# Fitting a minibinder to a PTS EIIA type-4 domain

A protein surface that mixes nonpolar side chains with charged ones poses a chemical problem: a binder must cover the oily patches without stripping water from charges that it cannot pair. The target here, a bacterial PTS EIIA type-4 domain-containing protein, offered such a surface, mostly helical, to an 89-residue minibinder.

Target sequence: MNLLNVVCKEKQSKKNLVIVNWTINKRGELDLIGVIIVGHGNIASELMSISQTILGSQEYFRMANVKTGEGEHAIYSKLSELLDEMKIEDVMILSDIFGGSISNSCLYFAKHKGHIAVVTGVNLPMVLKVLSYRNKVSLNELVHLACKGGKDGIIDACGLLNEEK

Starting binder: DDDDDDEELEELEEFVMKKLPDKVGEKEFDDFLFMLAIYKLGKGESPPGVEIDIEFIKVYKKRFKNKILKKIAEMYLKKLKKRRKKLKK

In silico complex, binder last:
């Protein structure tokens, strides 16, 4: 059951069965998905710091802070270095906002490198969800969990307290 | 109480993070992540802030079905109530 129980058929389109090809190590764990947070100012470094305060130290977890005025070339170079450093096939990039040079550089990677997903509008609930589930699901499933986690973490706090009656 | 409670709590937290996602539903585990964040980021520097943290952790405790999650919530509440007394509004 545990070793190599995942059947690899994702590259065989004629079978109409898409199964994510995971390499399961001897411990029976899926390969870890790398995570990069990218944001203007210090958003990425602060989200990384706080998420690790909550969850403990995380492997294959990187960040890039982008200064105002940095062009797409500089952002591209930062991302390329982080991807090369992690040496992991599947990567999720969490960016601060849709649009602009960060978004364009991330989408350029996703379009041209494969096995890279980009989710925008990063917040702390999204990061916590991604880090907690990334070794249990495929990259595509993780995209859905990231989006859901980010949205579900936006709570009417006063409303929540009133509903506990 | 002090160091012993902290060690037990860390062991329970680690067990939950490593093992429990498969044993509880996504919603119950997400509630745990929010409770964990409230507790780990709470500074408790003022009595109103500590009181609010206590109120939210009570909400999550009521939602939990899993006994280990309930126990963690109880331990967090115990520690926050001690902190509230030390601040002595």
């Amino acid at each position: 059951m545990n070793l190599l129980n995942v059947v690899c058929k994702e590259k065989q389109s004629k079978k109409n069965l898409v199964i994510v090809n995971w390499t399961i190590n001897k411990r029976g764990e899926l390969d870890l998905i790398g995570v990069i947070i990218v944001g203007h100012g210090n958003i990425a470094s602060e989200l990384m710091s706080i998420s690790q305060t909550i969850l403990g130290s995380q492997e294959y977890f990187r960040m890039a802070n982008v200064k105002t005025g940095e062009g797409e070339h500089a952002i591209y170079s930062k991302l390329s270095e982080l991807l090369d450093e992690m040496k992991i096939e599947d990567v999720m990039i969490l960016s601060d906002i849709f649009g602009g040079s960060i978004s364009n550089s991330c989408l350029y990677f996703a379009k041209h490198k494969g096995h890279i997903a980009v989710v925008t509008g990063v917040n702390l609930p999204m990061v916590l969800k991604v880090l907690s589930y990334r070794n249990k699901v495929s990259l595509n499933e993780l995209v859905h969990l990231a989006c859901k986690g980010g949205k579900d973490g936006i709570i009417d706090a006063c409303g929540l307290l009133n509903e506990e009656k | 109480d002090d160091d012993d409670d902290d060690e037990e709590l860390e062991e329970l937290e680690e067990f939950v993070m490593k093992k429990l996602p498969d044993k509880v539903g996504e919603k119950e585990f997400d509630d745990f992540l929010f409770m964990l964040a409230i507790y780990k980021l709470g500074k408790g520097e003022s009595p109103p802030g500590v009181e609010i943290d206590i109120e939210f952790i009570k909400v999550y405790k009521k939602r939990f079905k899993n006994k280990i999650l309930k126990k963690i919530a109880e331990m967090y509440l115990k520690k926050l109530k001690k902190r509230r007394k030390k601040l002595k509004k």

All structures and changes in binding were computed, and none was checked by experiment. Each mutant was compared with the template, meaning the best design up to that point, and all mutations were in the binder.

## K18D and D22M

With K18D and D22M, predicted binding was stronger. In helix 1, Asp22 had only grazed target Lys136, whereas Met22 lay against target Tyr133, Lys136 and Val137. Its flexible, nonpolar chain probably suited these carbon-rich side chains. Asp18 brought a complementary charge near the same lysine and may also have helped. This mutant became the template.

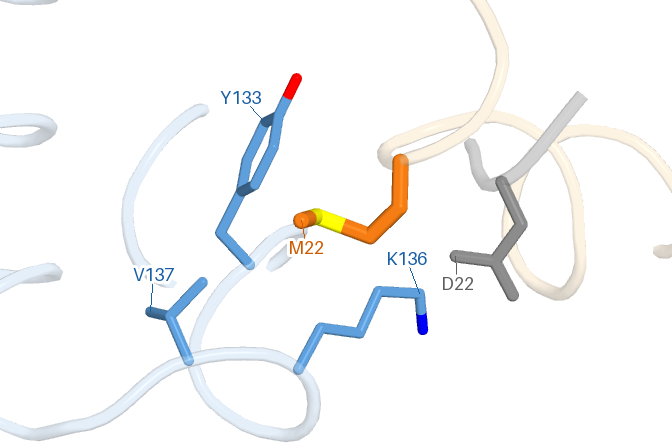
D22M beside target Tyr133, Lys136 and Val137, with the old side chain gray, the new one orange and target residues blue. Here and below, any dashes link polar atoms that lie close in one sampled model; the description keeps to bonds found in a majority of the models.

## P21E, L41M and V59T

This triple mutant scored below the template. Glu21 lost the packing and backbone hydrogen bond that proline had made with target Tyr133, and neighboring Met22 lost its packing too. Met41 added target Thr53 to the leucine's contacts, while Thr59 kept the valine's partners, so the cost plausibly arose in helix 1.

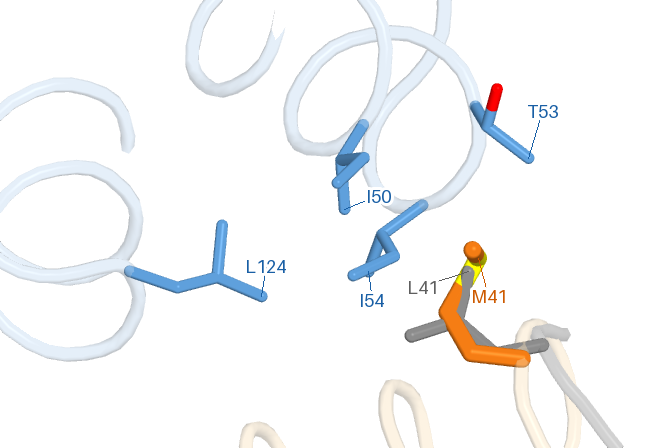
L41M beside target Ile50, Thr53, Ile54 and Leu124.

## L36I, F56L and Y76M

Predicted affinity was lower for L36I, F56L and Y76M together. The binder shifted, Ile36 scarcely reached target Ile54, and Leu56 held target Leu161 but lost Ala157. Position 76 had no lasting contact in either form. Both interface mutations preserved hydrophobicity, suggesting that shape and reach also mattered.

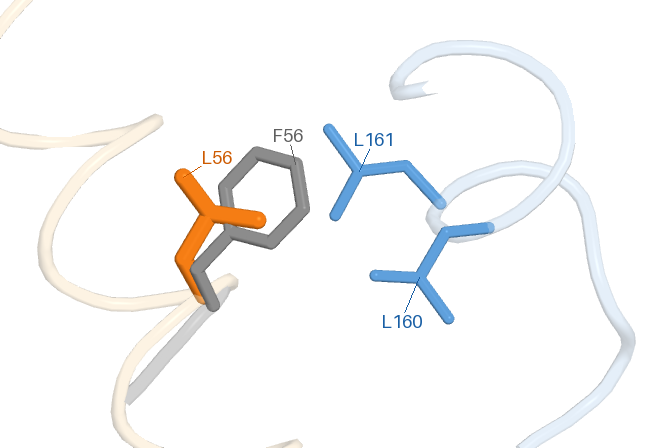
F56L near target Leu160 and Leu161, with the old binder overlaid on the new pose.

## D30E and Y60F

D30E with Y60F left predicted binding about the same, and the template was retained. Like aspartate, the longer Glu30 formed a salt bridge with target Lys129 while lying near the like charge of target Asp152. Phe60 gave up only marginal contacts.

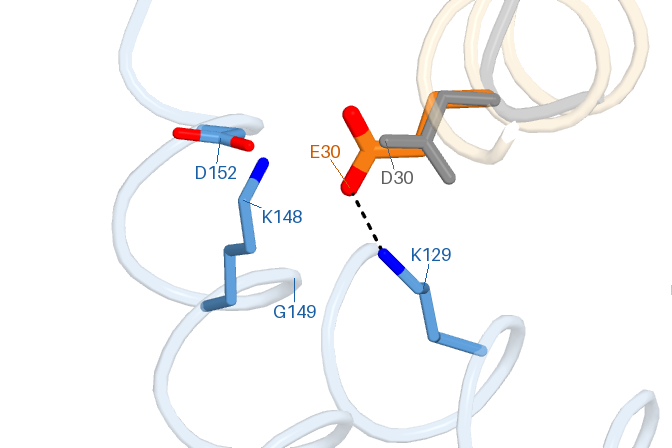
D30E among target Lys129, Lys148, Gly149 and Asp152.

## F34H and R63Q

The mutant carrying F34H and R63Q was expected to be a much weaker binder. Phe34, in helix 2, had covered target Pro125, Gly153 and Ile155; the smaller, more polar histidine merely brushed the first two. Poorer coverage of this nonpolar patch was a likely cause, although Gln63 also lost the arginine's slight contacts with target Leu160 and Glu164.

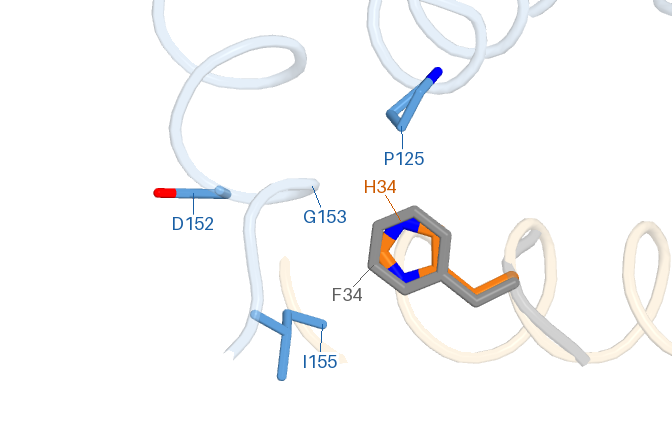
F34H beside target Pro125, Asp152, Gly153 and Ile155.

## P21N, L33F and F34P

These three mutations were computed to be highly unfavorable. No reliable arrangement of the complex emerged, so contacts could not explain the result. Proline lacks a backbone amide hydrogen and may have disrupted helix 2, besides removing the ring at position 34.

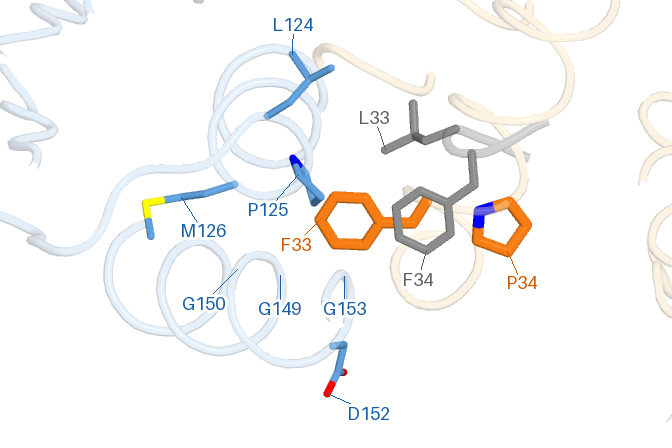
L33F and F34P overlaid on the earlier pose, near target Leu124, Pro125 and Gly153.

## E26W and F29L

Predicted binding was far weaker with E26W and F29L. Trp26 reached target Tyr133, Val137 and Leu145 but forfeited the glutamate's salt bridge to Lys129. Leu29 lost target Ser132, and binder Pro21 and Met22 came away from target Tyr133. The new nonpolar contacts apparently could not repay these losses.

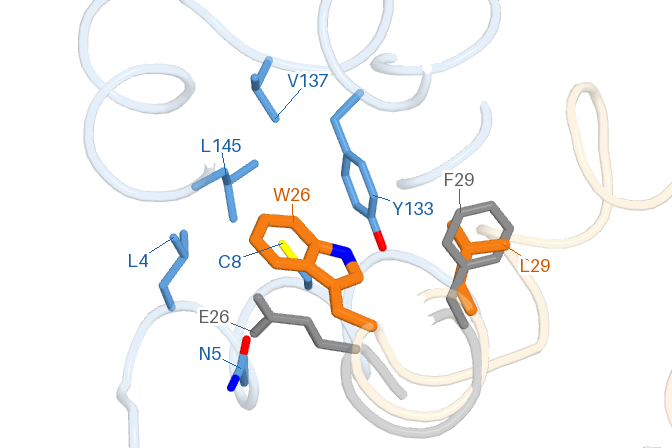
E26W and F29L near target Tyr133, Val137 and Leu145, with the old binder overlaid on the new pose.

## E14K, P21I and K40R

Predicted affinity was higher with E14K, P21I and K40R. Ile21 lost the proline's backbone hydrogen bond but added target Ser132 to its packing against Tyr133 and Lys136. Arg40 still lay against target Ile54 and now donated a hydrogen bond to its backbone, while binder Glu26 gained a salt bridge to target Lys148. Any of these gains could have contributed; Lys14 made no lasting contact. All three mutations entered the template.

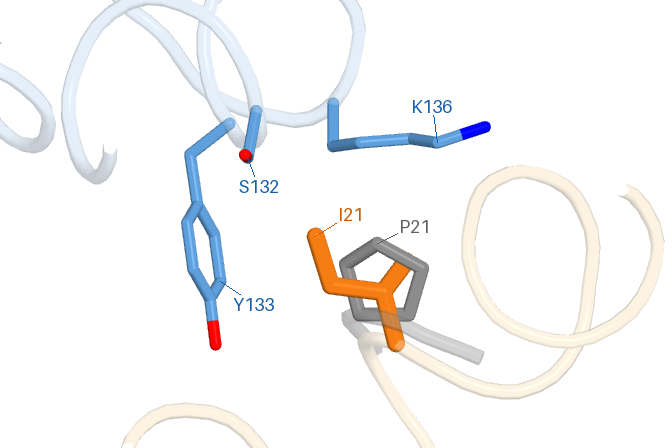
P21I beside target Ser132, Tyr133 and Lys136.

## G25S and D53N

The G25S and D53N mutant scored about level with the template and was not kept. Neither position, one in a loop and the other in helix 3, steadily touched the target before or after mutation.

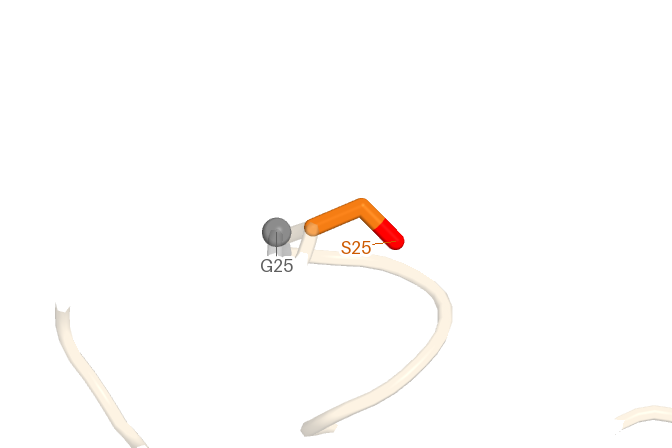
G25S, with no target residue near enough to be drawn.

## E26L and F29A

Pairing E26L with F29A was computed to be unfavorable. Leu26 rested against target Lys148 but could not pair with its charge as glutamate had. Phe29 had covered target Ser132 and Tyr133, whereas the alanine methyl hardly reached the tyrosine. Either loss could have been responsible.

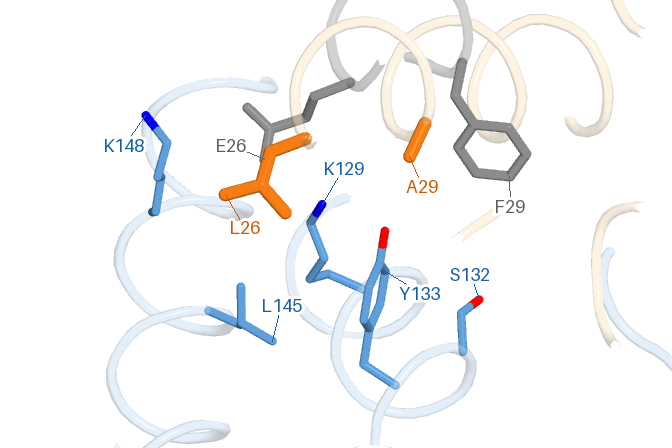
E26L and F29A among target Lys129, Ser132, Tyr133, Leu145 and Lys148.

## M17T, E26Y and L36F

This combination scored far below the template. Thr17 lost the methionine's packing against target Ser132, and Tyr26 kept target Leu145 but lost Lys129 and the salt bridge to Lys148. Phe36 extended its contacts from target Ile54 to Leu55, seemingly too little to compensate.

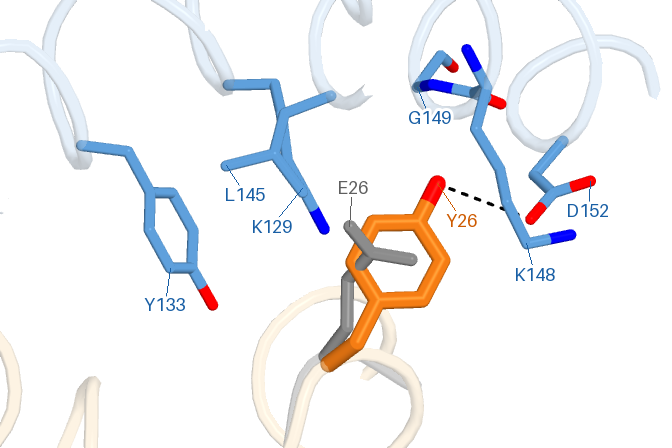
E26Y near target Lys129, Leu145 and Lys148, with the old binder overlaid on the new pose.

## D18E, A37R and E55Q

Predicted affinity was much lower with D18E, A37R and E55Q. Where a small alanine had met target Ile54, Arg37 placed a long, charged chain against Ile54 and Leu124, probably at a cost in crowding and lost hydration. Glu18 also lost a backbone hydrogen bond to target Lys136, while position 55 remained peripheral.

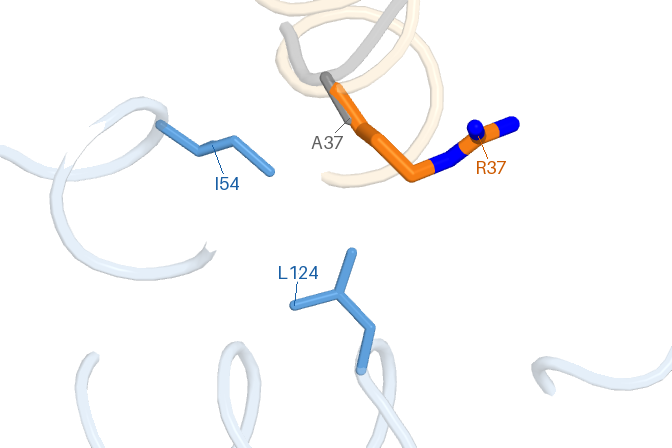
A37R beside target Ile54 and Leu124.

## D30Y, K62A and R63W

A far weaker binder was expected from D30Y, K62A and R63W. The mutant could not be placed reliably on the target, leaving its contacts unknown. Tyrosine could not have preserved the salt bridge from Asp30 to target Lys129, but that was only one possible cause.

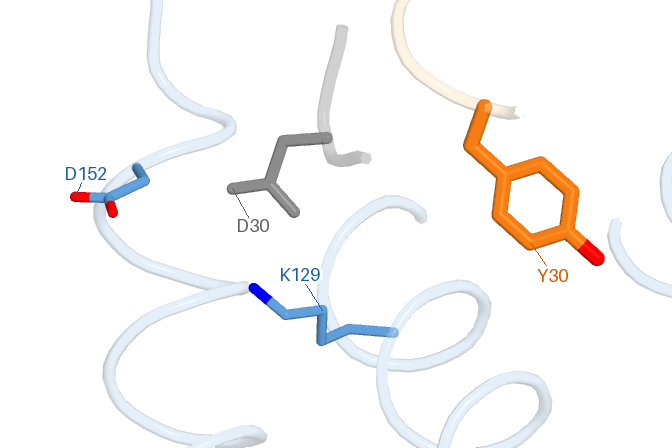
D30Y overlaid on the earlier pose, near target Lys129 and Asp152.

## M17F, F34Y and K62R

Together, M17F, F34Y and K62R were computed to be favorable. Phe17 spanned target Leu55 and Ser132, where methionine had packed against only the serine. Arg62 formed a hydrogen bond to the backbone of target Glu164, a residue the lysine had just grazed. Tyr34 retained target Ile155 but lost Pro125 and Gly153, so it may simply have been tolerated. The mutant became the template.

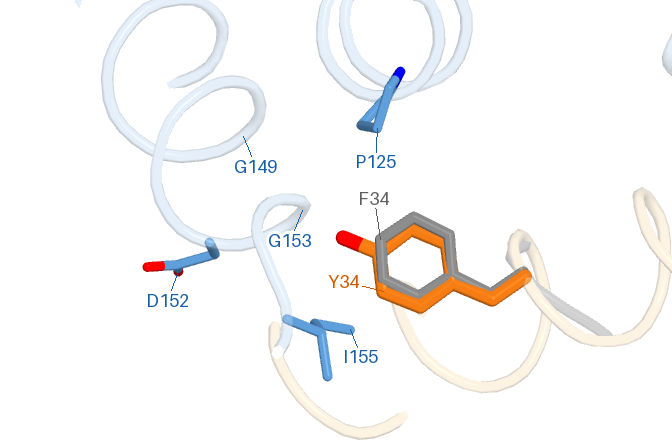
F34Y near target Pro125, Gly153 and Ile155, with the old binder overlaid on the new pose.

## L12E, E26K and Y34V

With L12E, E26K and Y34V, predicted binding was much weaker. The charge reversal at position 26 removed salt bridges to target Lys129 and Lys148 and probably introduced repulsion. Val34 no longer reached target Ile155, and binder Phe56 lost target Ala157. Position 12 stayed outside the interface.

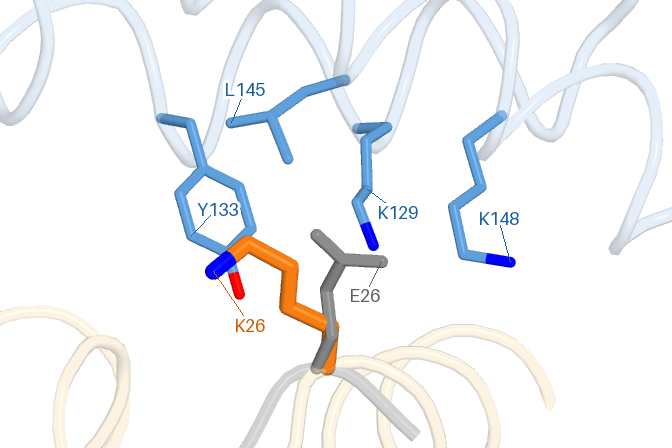
E26K among target Lys129, Tyr133, Leu145 and Lys148.

## The resulting design

The best design carried E14K, M17F, K18D, P21I, D22M, F34Y, K40R and K62R. It scored far above the starting binder, and its interface was modelled with confidence.

Final binder: DDDDDDEELEELEKFVFDKLIMKVGEKEFDDFLYMLAIYRLGKGESPPGVEIDIEFIKVYKRRFKNKILKKIAEMYLKKLKKRRKKLKK

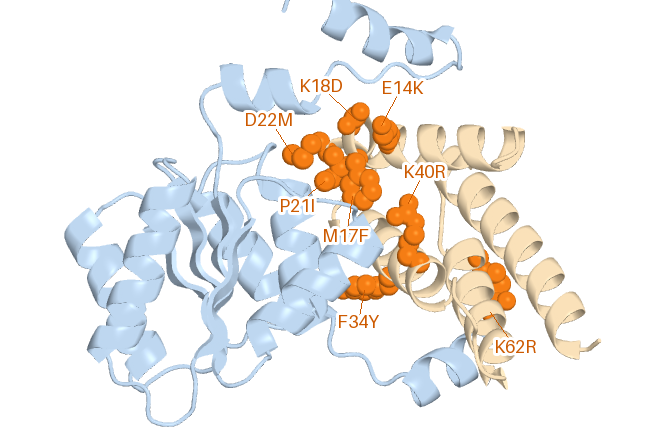
The whole final complex, with the target pale blue, the binder pale orange and side chains that differ from the start as orange spheres.

## What the predictions favored

Because mutations came in groups, preferences at single positions remained inferences. Around target Ser132, Tyr133 and Lys136, the predictions favored sizable nonpolar side chains: binder Phe17, Ile21, Met22 and Phe29. Binder Leu36, Ala37 and Leu41 enclosed target Ile54, a phenylalanine or tyrosine at 34 met target Ile155, and Phe56 covered target Ala157 and Leu161.

Among polar contacts, the predictions favored glutamate at binder position 26 for target Lys129 and Lys148, and either acid at 30 for Lys129. Binder Asp18, Arg40 and Arg62 added hydrogen bonds involving backbone groups.

The computed results argued against removing either acid at 26 or 30, shrinking the rings at 29, 34 or 56, placing a polar side chain at 21, or putting a bulky charge at 37.